Changing a nanobody against a PemK/MazF family toxin

The target is a type II toxin-antitoxin system PemK/MazF family toxin from a Campylobacteraceae bacterium.

Target sequence: MKRIEQGDIYLVNFGRKYNSEIGKIRPAVIVQHDMLNRTLPHVRYKGVLVVPLTTDDVITEYKITVSKRENLHKDSFIIANWICTIDYTHILFEKGRLTKLRAQEIEELKKRICALM

Starting nanobody, numbered sequentially rather than by an antibody scheme: QVQLVETGGGSVQAGDSLTLSCAASERIDYFDALGWYRQVPGKEREPVAALEVYTDDTNYADSVEGRFTISRDNAKNTMYLRMSSLKPEDTAVYYCAAIDPASFSSDPDYWGQGTQVTVSS

In silico complex, binder last:
């Protein structure tokens, strides 16, 4: 089983496109704590908490900009309230990790996610 | 910076076949979708063929279905448009295009420079 870490950005299959929902292959950041990531081989239902990236510059206080870098070829946004759970098998590991958030970006994302609750 | 470069355009006779190539500076299997568009002077650029990268599902304009085939070669980072049974009305500038997986819309993010295809009677 391929190891994943908080802040990793992979291509993820979000399934069939649906009106006003994210439904296609998109880059997404793994947001769950690494303790949960380490337990994935040992749990039956392998849900992974992610936030997709988008080039849509939505006006919101929950936006984090991720400049293009490594294999992420477009300046992108993480919109914290688009957080969702996907099945581990929907992560496209064969296409490689695109990049990883820097520590300060992870901390900012966590603040934005917590602000939703 | 992602770049797309078309080759293979030219002049041919009606009924002939021609294959266009589009080399990408990024892995062809990185993109969400690949496509070919064409433009006749004075008209809007129109979609011709599209390929969804993950599923390999293809879609074609009605005017070219059964005659044109979009394909890709991941090892060469290249997409293709195989055009057969060409007609004078297929004369246009052909553009390859790609959609970044981060893109919100279905509009292409990356475009080639275009290559002329001319089909004589």
């Amino acid at each position: 089983m391929k190891r994943i870490e908080q802040g990793d950005i992979y291509l993820v299959n979000f399934g069939r496109k649906y009106n006003s929902e994210i439904g296609k292959i998109r880059p997404a950041v793994i947001v769950q704590h690494d303790m949960l990531n380490r337990t994935l081989p040992h749990v039956r239902y392998k849900g992974v908490l992610v936030v997709p990236l988008t080039t849509d510059d939505v006006i919101t206080e929950y936006k984090i900009t991720v400049s293009k870098r490594e294999n992420l070829h477009k300046d992108s946004f993480i919109i914290a309230n688009w957080i969702c759970t996907i099945d581990y098998t929907h992560i496209l590991f064969e296409k490689g990790r695109l990049t990883k958030l820097r520590a300060q970006e992870i901390e900012e994302l966590k603040k934005r996610i917590c602000a939703l609750m | 910076q992602v770049q797309l470069v078309e080759t293979g355009g030219g002049s041919v006779q009606a009924g002939d076949s021609l294959t266009l190539s589009c080399a990408a500076s990024e892995r062809i299997d990185y993109f969400d979708a690949l496509g070919w568009y064409r433009q006749v002077p004075g008209k809007e650029r129109e979609p011709v063929a599209a390929l969804e990268v993950y599923t390999d599902d293809t879609n074609y304009a009605d005017s070219v279905e059964g005659r044109f085939t979009i394909s890709r070669d991941n090892a060469k980072n290249t997409m293709y448009l195989r055009m057969s049974s060409l007609k004078p009305e297929d004369t246009a500038v052909y553009y390859c295009a790609a959609i970044d997986p981060a893109s919100f819309s279905s509009d292409p993010d990356y475009w080639g420079q275009g290559t002329q295809v001319t089909v004589s009677s």

Every structure and outcome here is a computed prediction, plausible but never checked by measurement.

1. What does Ser103→Ala + Asp109→Ser do in the nanobody's CDR3? The mutant is inferior by the score to the starting design, which remains the incumbent. Ser103 hydrogen-bonded through its backbone to the target's Lys24 and Arg26, while Asp109 formed a salt bridge with the target's Lys74. Serine cannot supply that charge, a possible cause, but the mutant has no reliable placement to inspect.

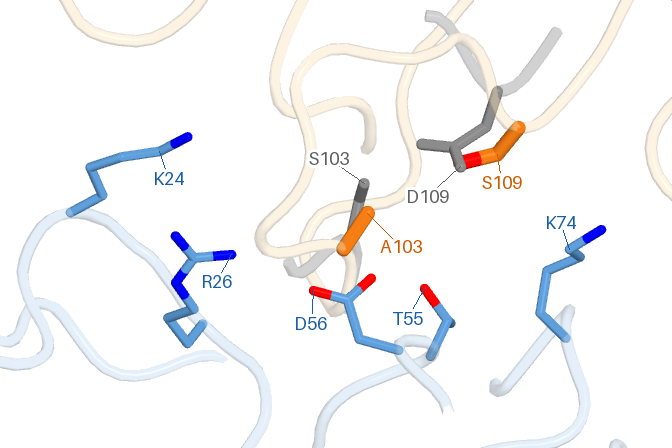
Ser103→Ala + Asp109→Ser near target Lys24, Arg26 and Lys74, with old side chains gray, new ones orange and target residues blue. Here and below, any dashes link polar atoms that lie close in one sampled model; the text goes by what most predictions agree on, which may be fewer bonds.

2. How does Asp32→Tyr + Asp109→Lys fare? The modelled interface deteriorates, and the pose becomes uncertain. Asp32, in CDR1, paired with the target's Lys24, as Asp109 did with Lys74. Both negative charges are gone, and the new lysine may repel Lys74.

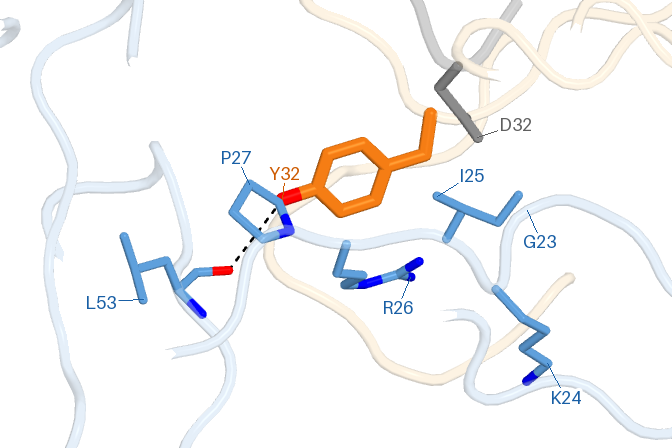
Asp32→Tyr beside target Lys24, Ile25 and Arg26.

3. What about Asp32→Thr alone? This too is inferior by the score, with no dependable pose. Threonine is small and polar but uncharged, which suggests that at this stage the salt bridge to the target's Lys24 helps position the nanobody.

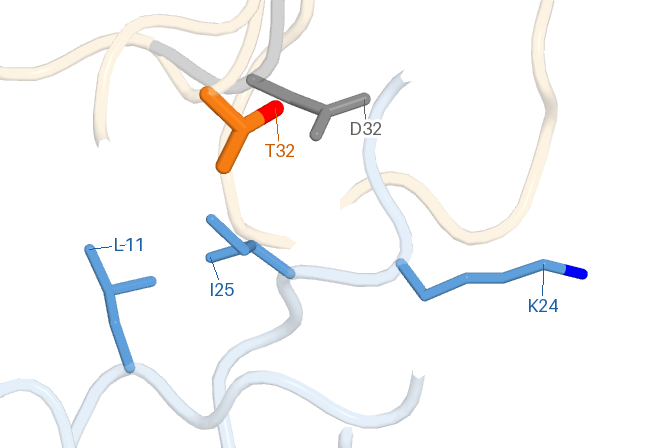
Asp32→Thr with target Leu11, Lys24 and Ile25.

4. What follows from Ser103→Asn? The modelled interface improves, and this mutant becomes the incumbent. Position 103 keeps its backbone hydrogen bond to the target's Arg26 and gives up the one to Lys24. Meanwhile Glu52, in CDR2, gains a salt bridge to Lys24, and the backbone of the nanobody's Pro101 bonds to Arg26. The benefit may be indirect, with asparagine settling the loop differently.

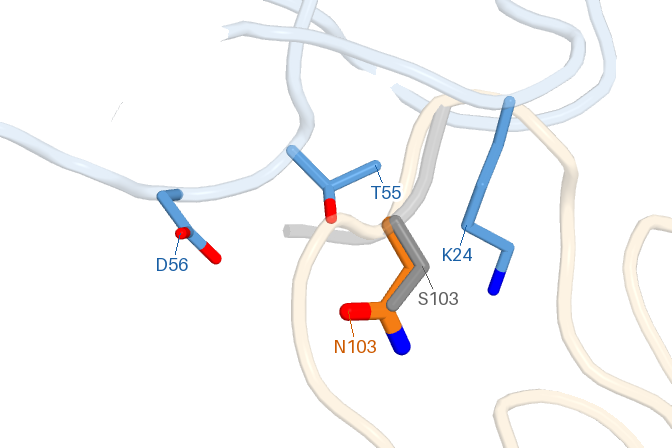
Ser103→Asn near target Lys24, Thr55 and Asp56.

5. How does CDR3 take Pro101→Ile? The mutant is far inferior by the score and cannot be placed with confidence. Pro101 rested against the target's Leu11 and Pro27, with its backbone bonded to Arg26. Isoleucine is also hydrophobic, so the loss may concern shape: proline's ring is compact and restrains the backbone.

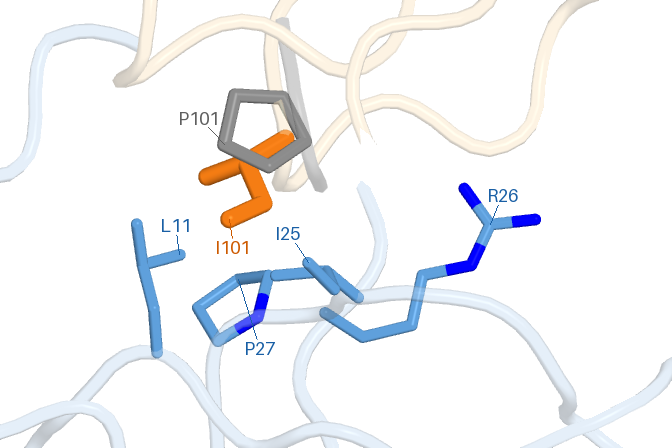
Pro101→Ile laid onto the earlier pose, with target Leu11, Ile25, Arg26 and Pro27.

6. And Glu52→Gln + Pro101→Trp? The modelled interface deteriorates sharply, leaving no trustworthy pose. Glutamine removes the charge that paired with the target's Lys24, and tryptophan puts a large ring where proline met Leu11 and Pro27. The previous mutant suggests that losing proline could be enough.

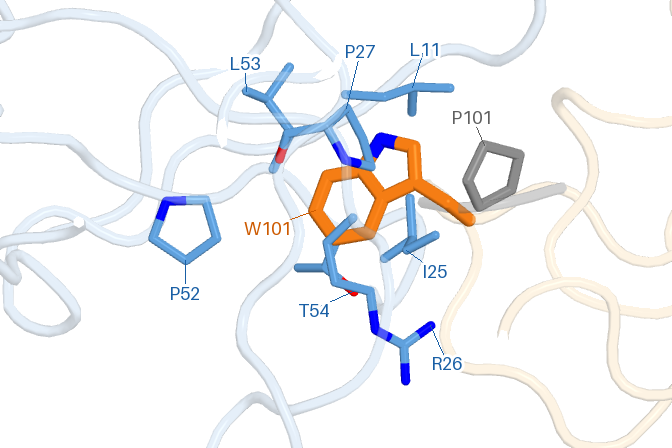
Pro101→Trp laid onto the earlier pose, among target Leu11, Arg26, Pro27 and Leu53.

7. What if two side chains grow by a carbon, in Asp29→Glu + Asn103→Gln? By the score, the result is far inferior, and its placement is unresolved. Asp29, in CDR1, touched the target's Lys95 and bonded to it through the backbone, while Asn103's backbone bonded to Arg26. Both changes preserve the chemistry, so length or backbone preference may matter at one site or both.

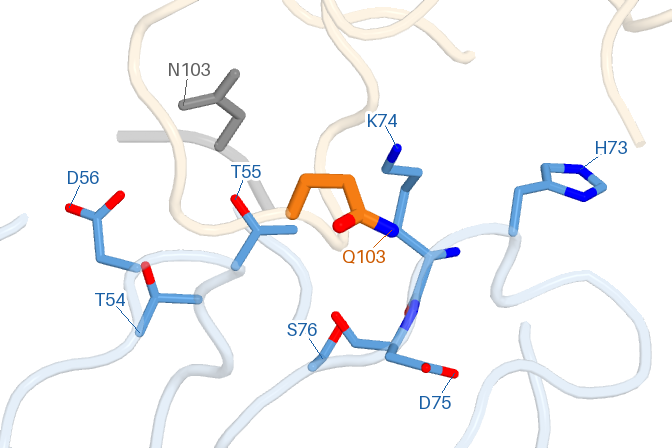
Asn103→Gln laid onto the earlier pose, with target Thr54, Thr55, Asp56 and Lys74.

8. Where does Asp29→Glu + Ala102→Tyr lead? The modelled interface deteriorates, again without a settled pose. Ala102, in CDR3, lay against the target's Pro27 and Thr54, its backbone hydrogen-bonded to Thr54 and to the backbone of Thr55. So close an approach may leave no room for tyrosine, although the longer side chain at 29 could also be responsible.

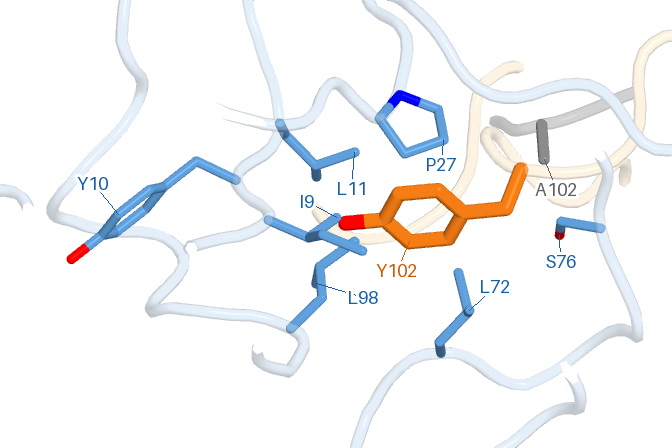
Ala102→Tyr laid onto the earlier pose, with target Leu11, Pro27, Leu72 and Leu98.

9. How does Asp32→Tyr + Ala102→Gln compare? It is far inferior by the score, and the model finds no convincing arrangement. Tyrosine cannot keep Asp32's salt bridge to the target's Lys24, and glutamine may crowd Ala102's place beside Pro27 and Thr54. The two effects cannot be separated.

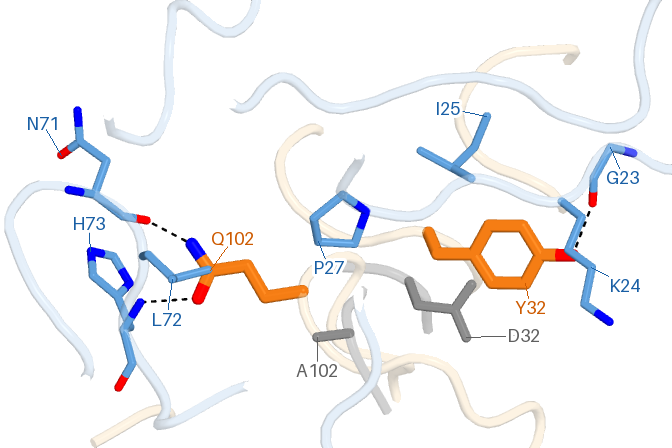
Ala102→Gln + Asp32→Tyr with target Lys24, Ile25, Pro27 and His73.

10. What happens with Tyr30→Arg in CDR1? The modelled interface deteriorates. Tyr30 leaned on the target's Leu11 and His73, whereas Arg30 makes a backbone hydrogen bond to the target's Thr55, with the nanobody in a different pose. A positive charge probably suits the original, partly hydrophobic site poorly.

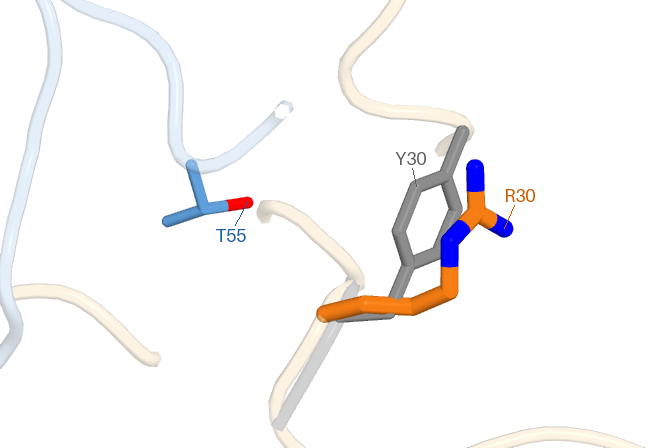
Tyr30→Arg and target Thr55, with the old binder laid onto the new pose.

11. What comes of Glu26→Thr + Tyr30→Leu, both in CDR1? This mutant is far superior by the score and takes over as the incumbent. Thr26 keeps the hydrogen bond to the target's His73 and also packs against it. Leu30 trades tyrosine's partners, Leu11 and His73, for Asn71, Lys95 and Leu98. The nanobody's Asp29 gains a salt bridge to Lys95 and its Tyr54 reaches Leu92, while its Arg27 loses contacts with Glu94 and Lys95 and its Glu52 parts from Lys24. Leucine plausibly fits well against Leu98 and the hydrocarbon stem of Lys95, but neither change can be credited alone.

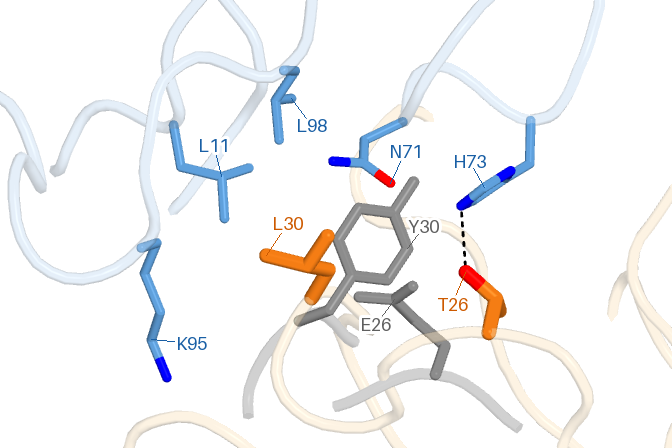
Glu26→Thr + Tyr30→Leu with target Leu11, Asn71, His73, Lys95 and Leu98.

12. What is the effect of Pro101→Thr + Phe104→Leu in CDR3? The modelled interface deteriorates greatly, and the pose shifts. Thr101 retains the target's Leu11 and the backbone bond to Arg26 but loses Pro27. Phe104 touched Ile22, Arg26, Thr54 and Trp82; leucine keeps Arg26 and Thr54, loses the other two and meets Asp56. The salt bridge from the nanobody's Asp29 to Lys95 also disappears. Losing proline is again a suspect, though not an isolated one.

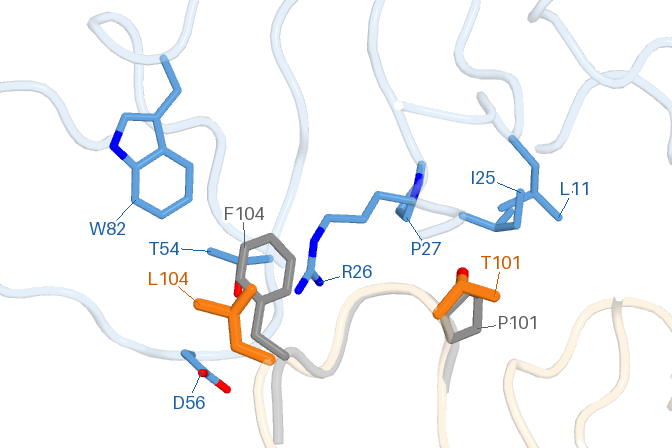
Pro101→Thr + Phe104→Leu with target Leu11, Arg26, Pro27, Thr54, Asp56 and Trp82.

13. How does Asp57→Lys + Phe104→Ser turn out? The mutant is superior by the score, so both changes pass into the new incumbent. Position 57, in CDR2, has no lasting target contact before or after. Ser104 only grazes the target's Arg26 and Thr54, giving up phenylalanine's packing there and on Ile22 and Trp82. Hydrogen bonds also vanish from the nanobody's Thr26 to His73, Pro101 to Arg26 and Ala102 to the target's Thr54. The contacts do not explain the gain, but the aromatic ring appears dispensable.

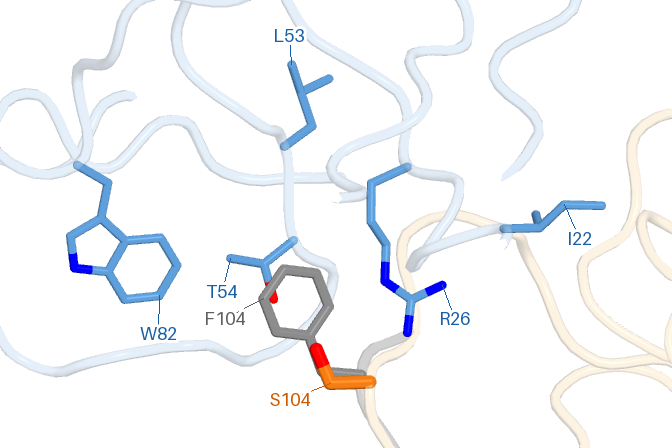
Phe104→Ser with target Ile22, Arg26, Thr54 and Trp82.

14. What does Pro101→Ile do in this background? It is far inferior by the score. Isoleucine keeps the target's Leu11 and Pro27, adds Ile25 and restores the backbone bond to Arg26. The nanobody's Thr26 regains its bond to His73, though Leu30 loses Lys95. These extra contacts do not account for the decline, which fits the idea that proline's value lies in shaping the loop.

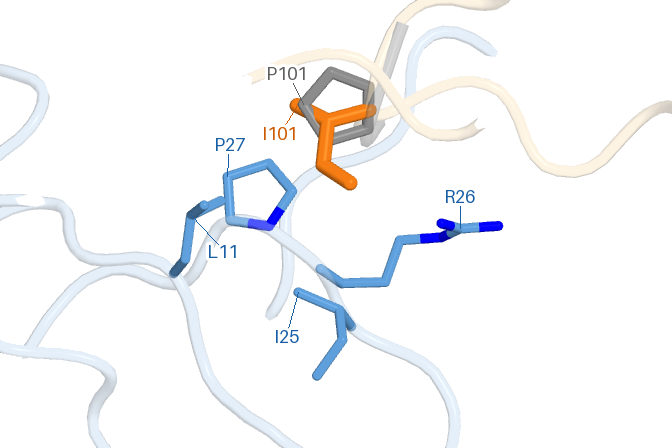
Pro101→Ile against target Leu11, Ile25, Arg26 and Pro27.

15. What of Pro101→Gly + Tyr110→Arg, both in CDR3? The modelled interface deteriorates badly, and no pose is credible. Glycine removes the ring that sat on the target's Leu11 and Pro27 and frees the backbone. Tyr110 only brushed His73 and Lys74, but arginine brings a positive charge near that lysine. Either could contribute.

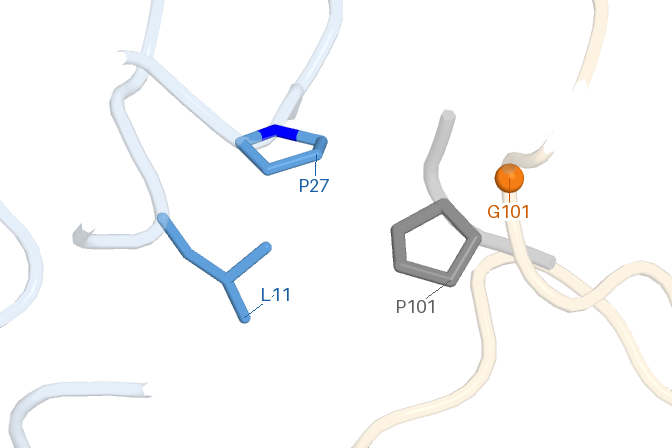
Pro101→Gly laid onto the earlier pose, with target Leu11 and Pro27.

16. What does Asp109→Ile do? By the score, the mutant is far inferior. Isoleucine still touches the target's Lys74 but cannot form the salt bridge. New hydrogen bonds, from the nanobody's Asp29 backbone to Lys95, Asn103 to the target's Thr55 and Ser104 to its Asp56, do not compensate. This single change suggests that the negative charge matters, consistent with the earlier serine and lysine mutants.

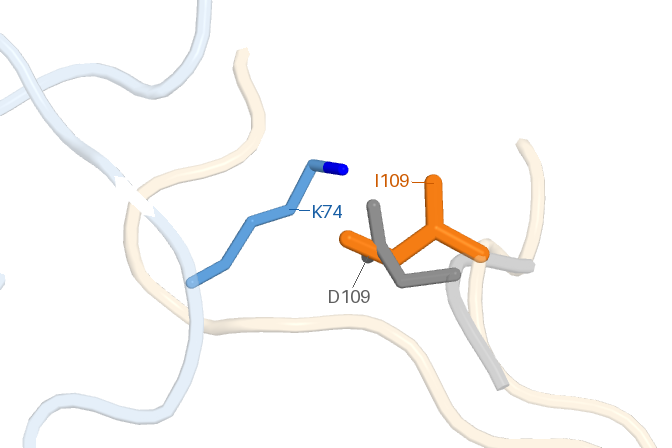
Asp109→Ile beside target Lys74.

The best design overall is mutant 13, carrying Glu26→Thr + Tyr30→Leu + Asp57→Lys + Ser103→Asn + Phe104→Ser. It is far superior to the start by the score, and its interface is predicted with confidence.

Final sequence: QVQLVETGGGSVQAGDSLTLSCAASTRIDLFDALGWYRQVPGKEREPVAALEVYTDKTNYADSVEGRFTISRDNAKNTMYLRMSSLKPEDTAVYYCAAIDPANSSSDPDYWGQGTQVTVSS

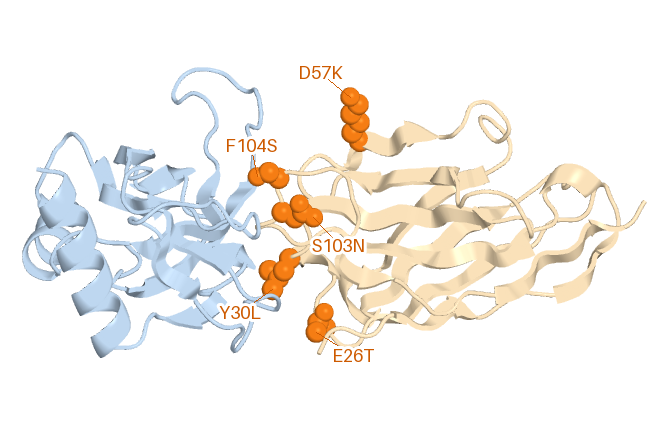
The whole final complex, with the target pale blue, the nanobody pale orange and side chains that differ from the start as orange spheres.

For this target, the predictions favor a CDR3 with proline at 101, resting on the target's Leu11 and Pro27, and an acidic side chain at 109, paired with Lys74. Alanine at 102 lies close against the target's Pro27 and Thr54 and bonds backbone to backbone with its Thr55. Asparagine is preferred to serine at 103, and 104 can be small, at least alongside Lys57.

In CDR1, they favor threonine at 26 against the target's His73, together with leucine at 30 against Asn71, Lys95 and Leu98, while Asp29 pairs with Lys95. In CDR2, Tyr54 covers the target's Leu11, Ile25, Leu92 and Lys95.

The predictions argue most strongly against replacing Pro101 or removing the charge at 109. They also disfavor arginine at 30 and threonine at 32, although Asp32's early salt bridge is not among the final contacts. Larger side chains at 29 and 102, and glutamine at 103, look unpromising but were tried only in pairs. Added contacts alone are no assurance of stronger predicted binding.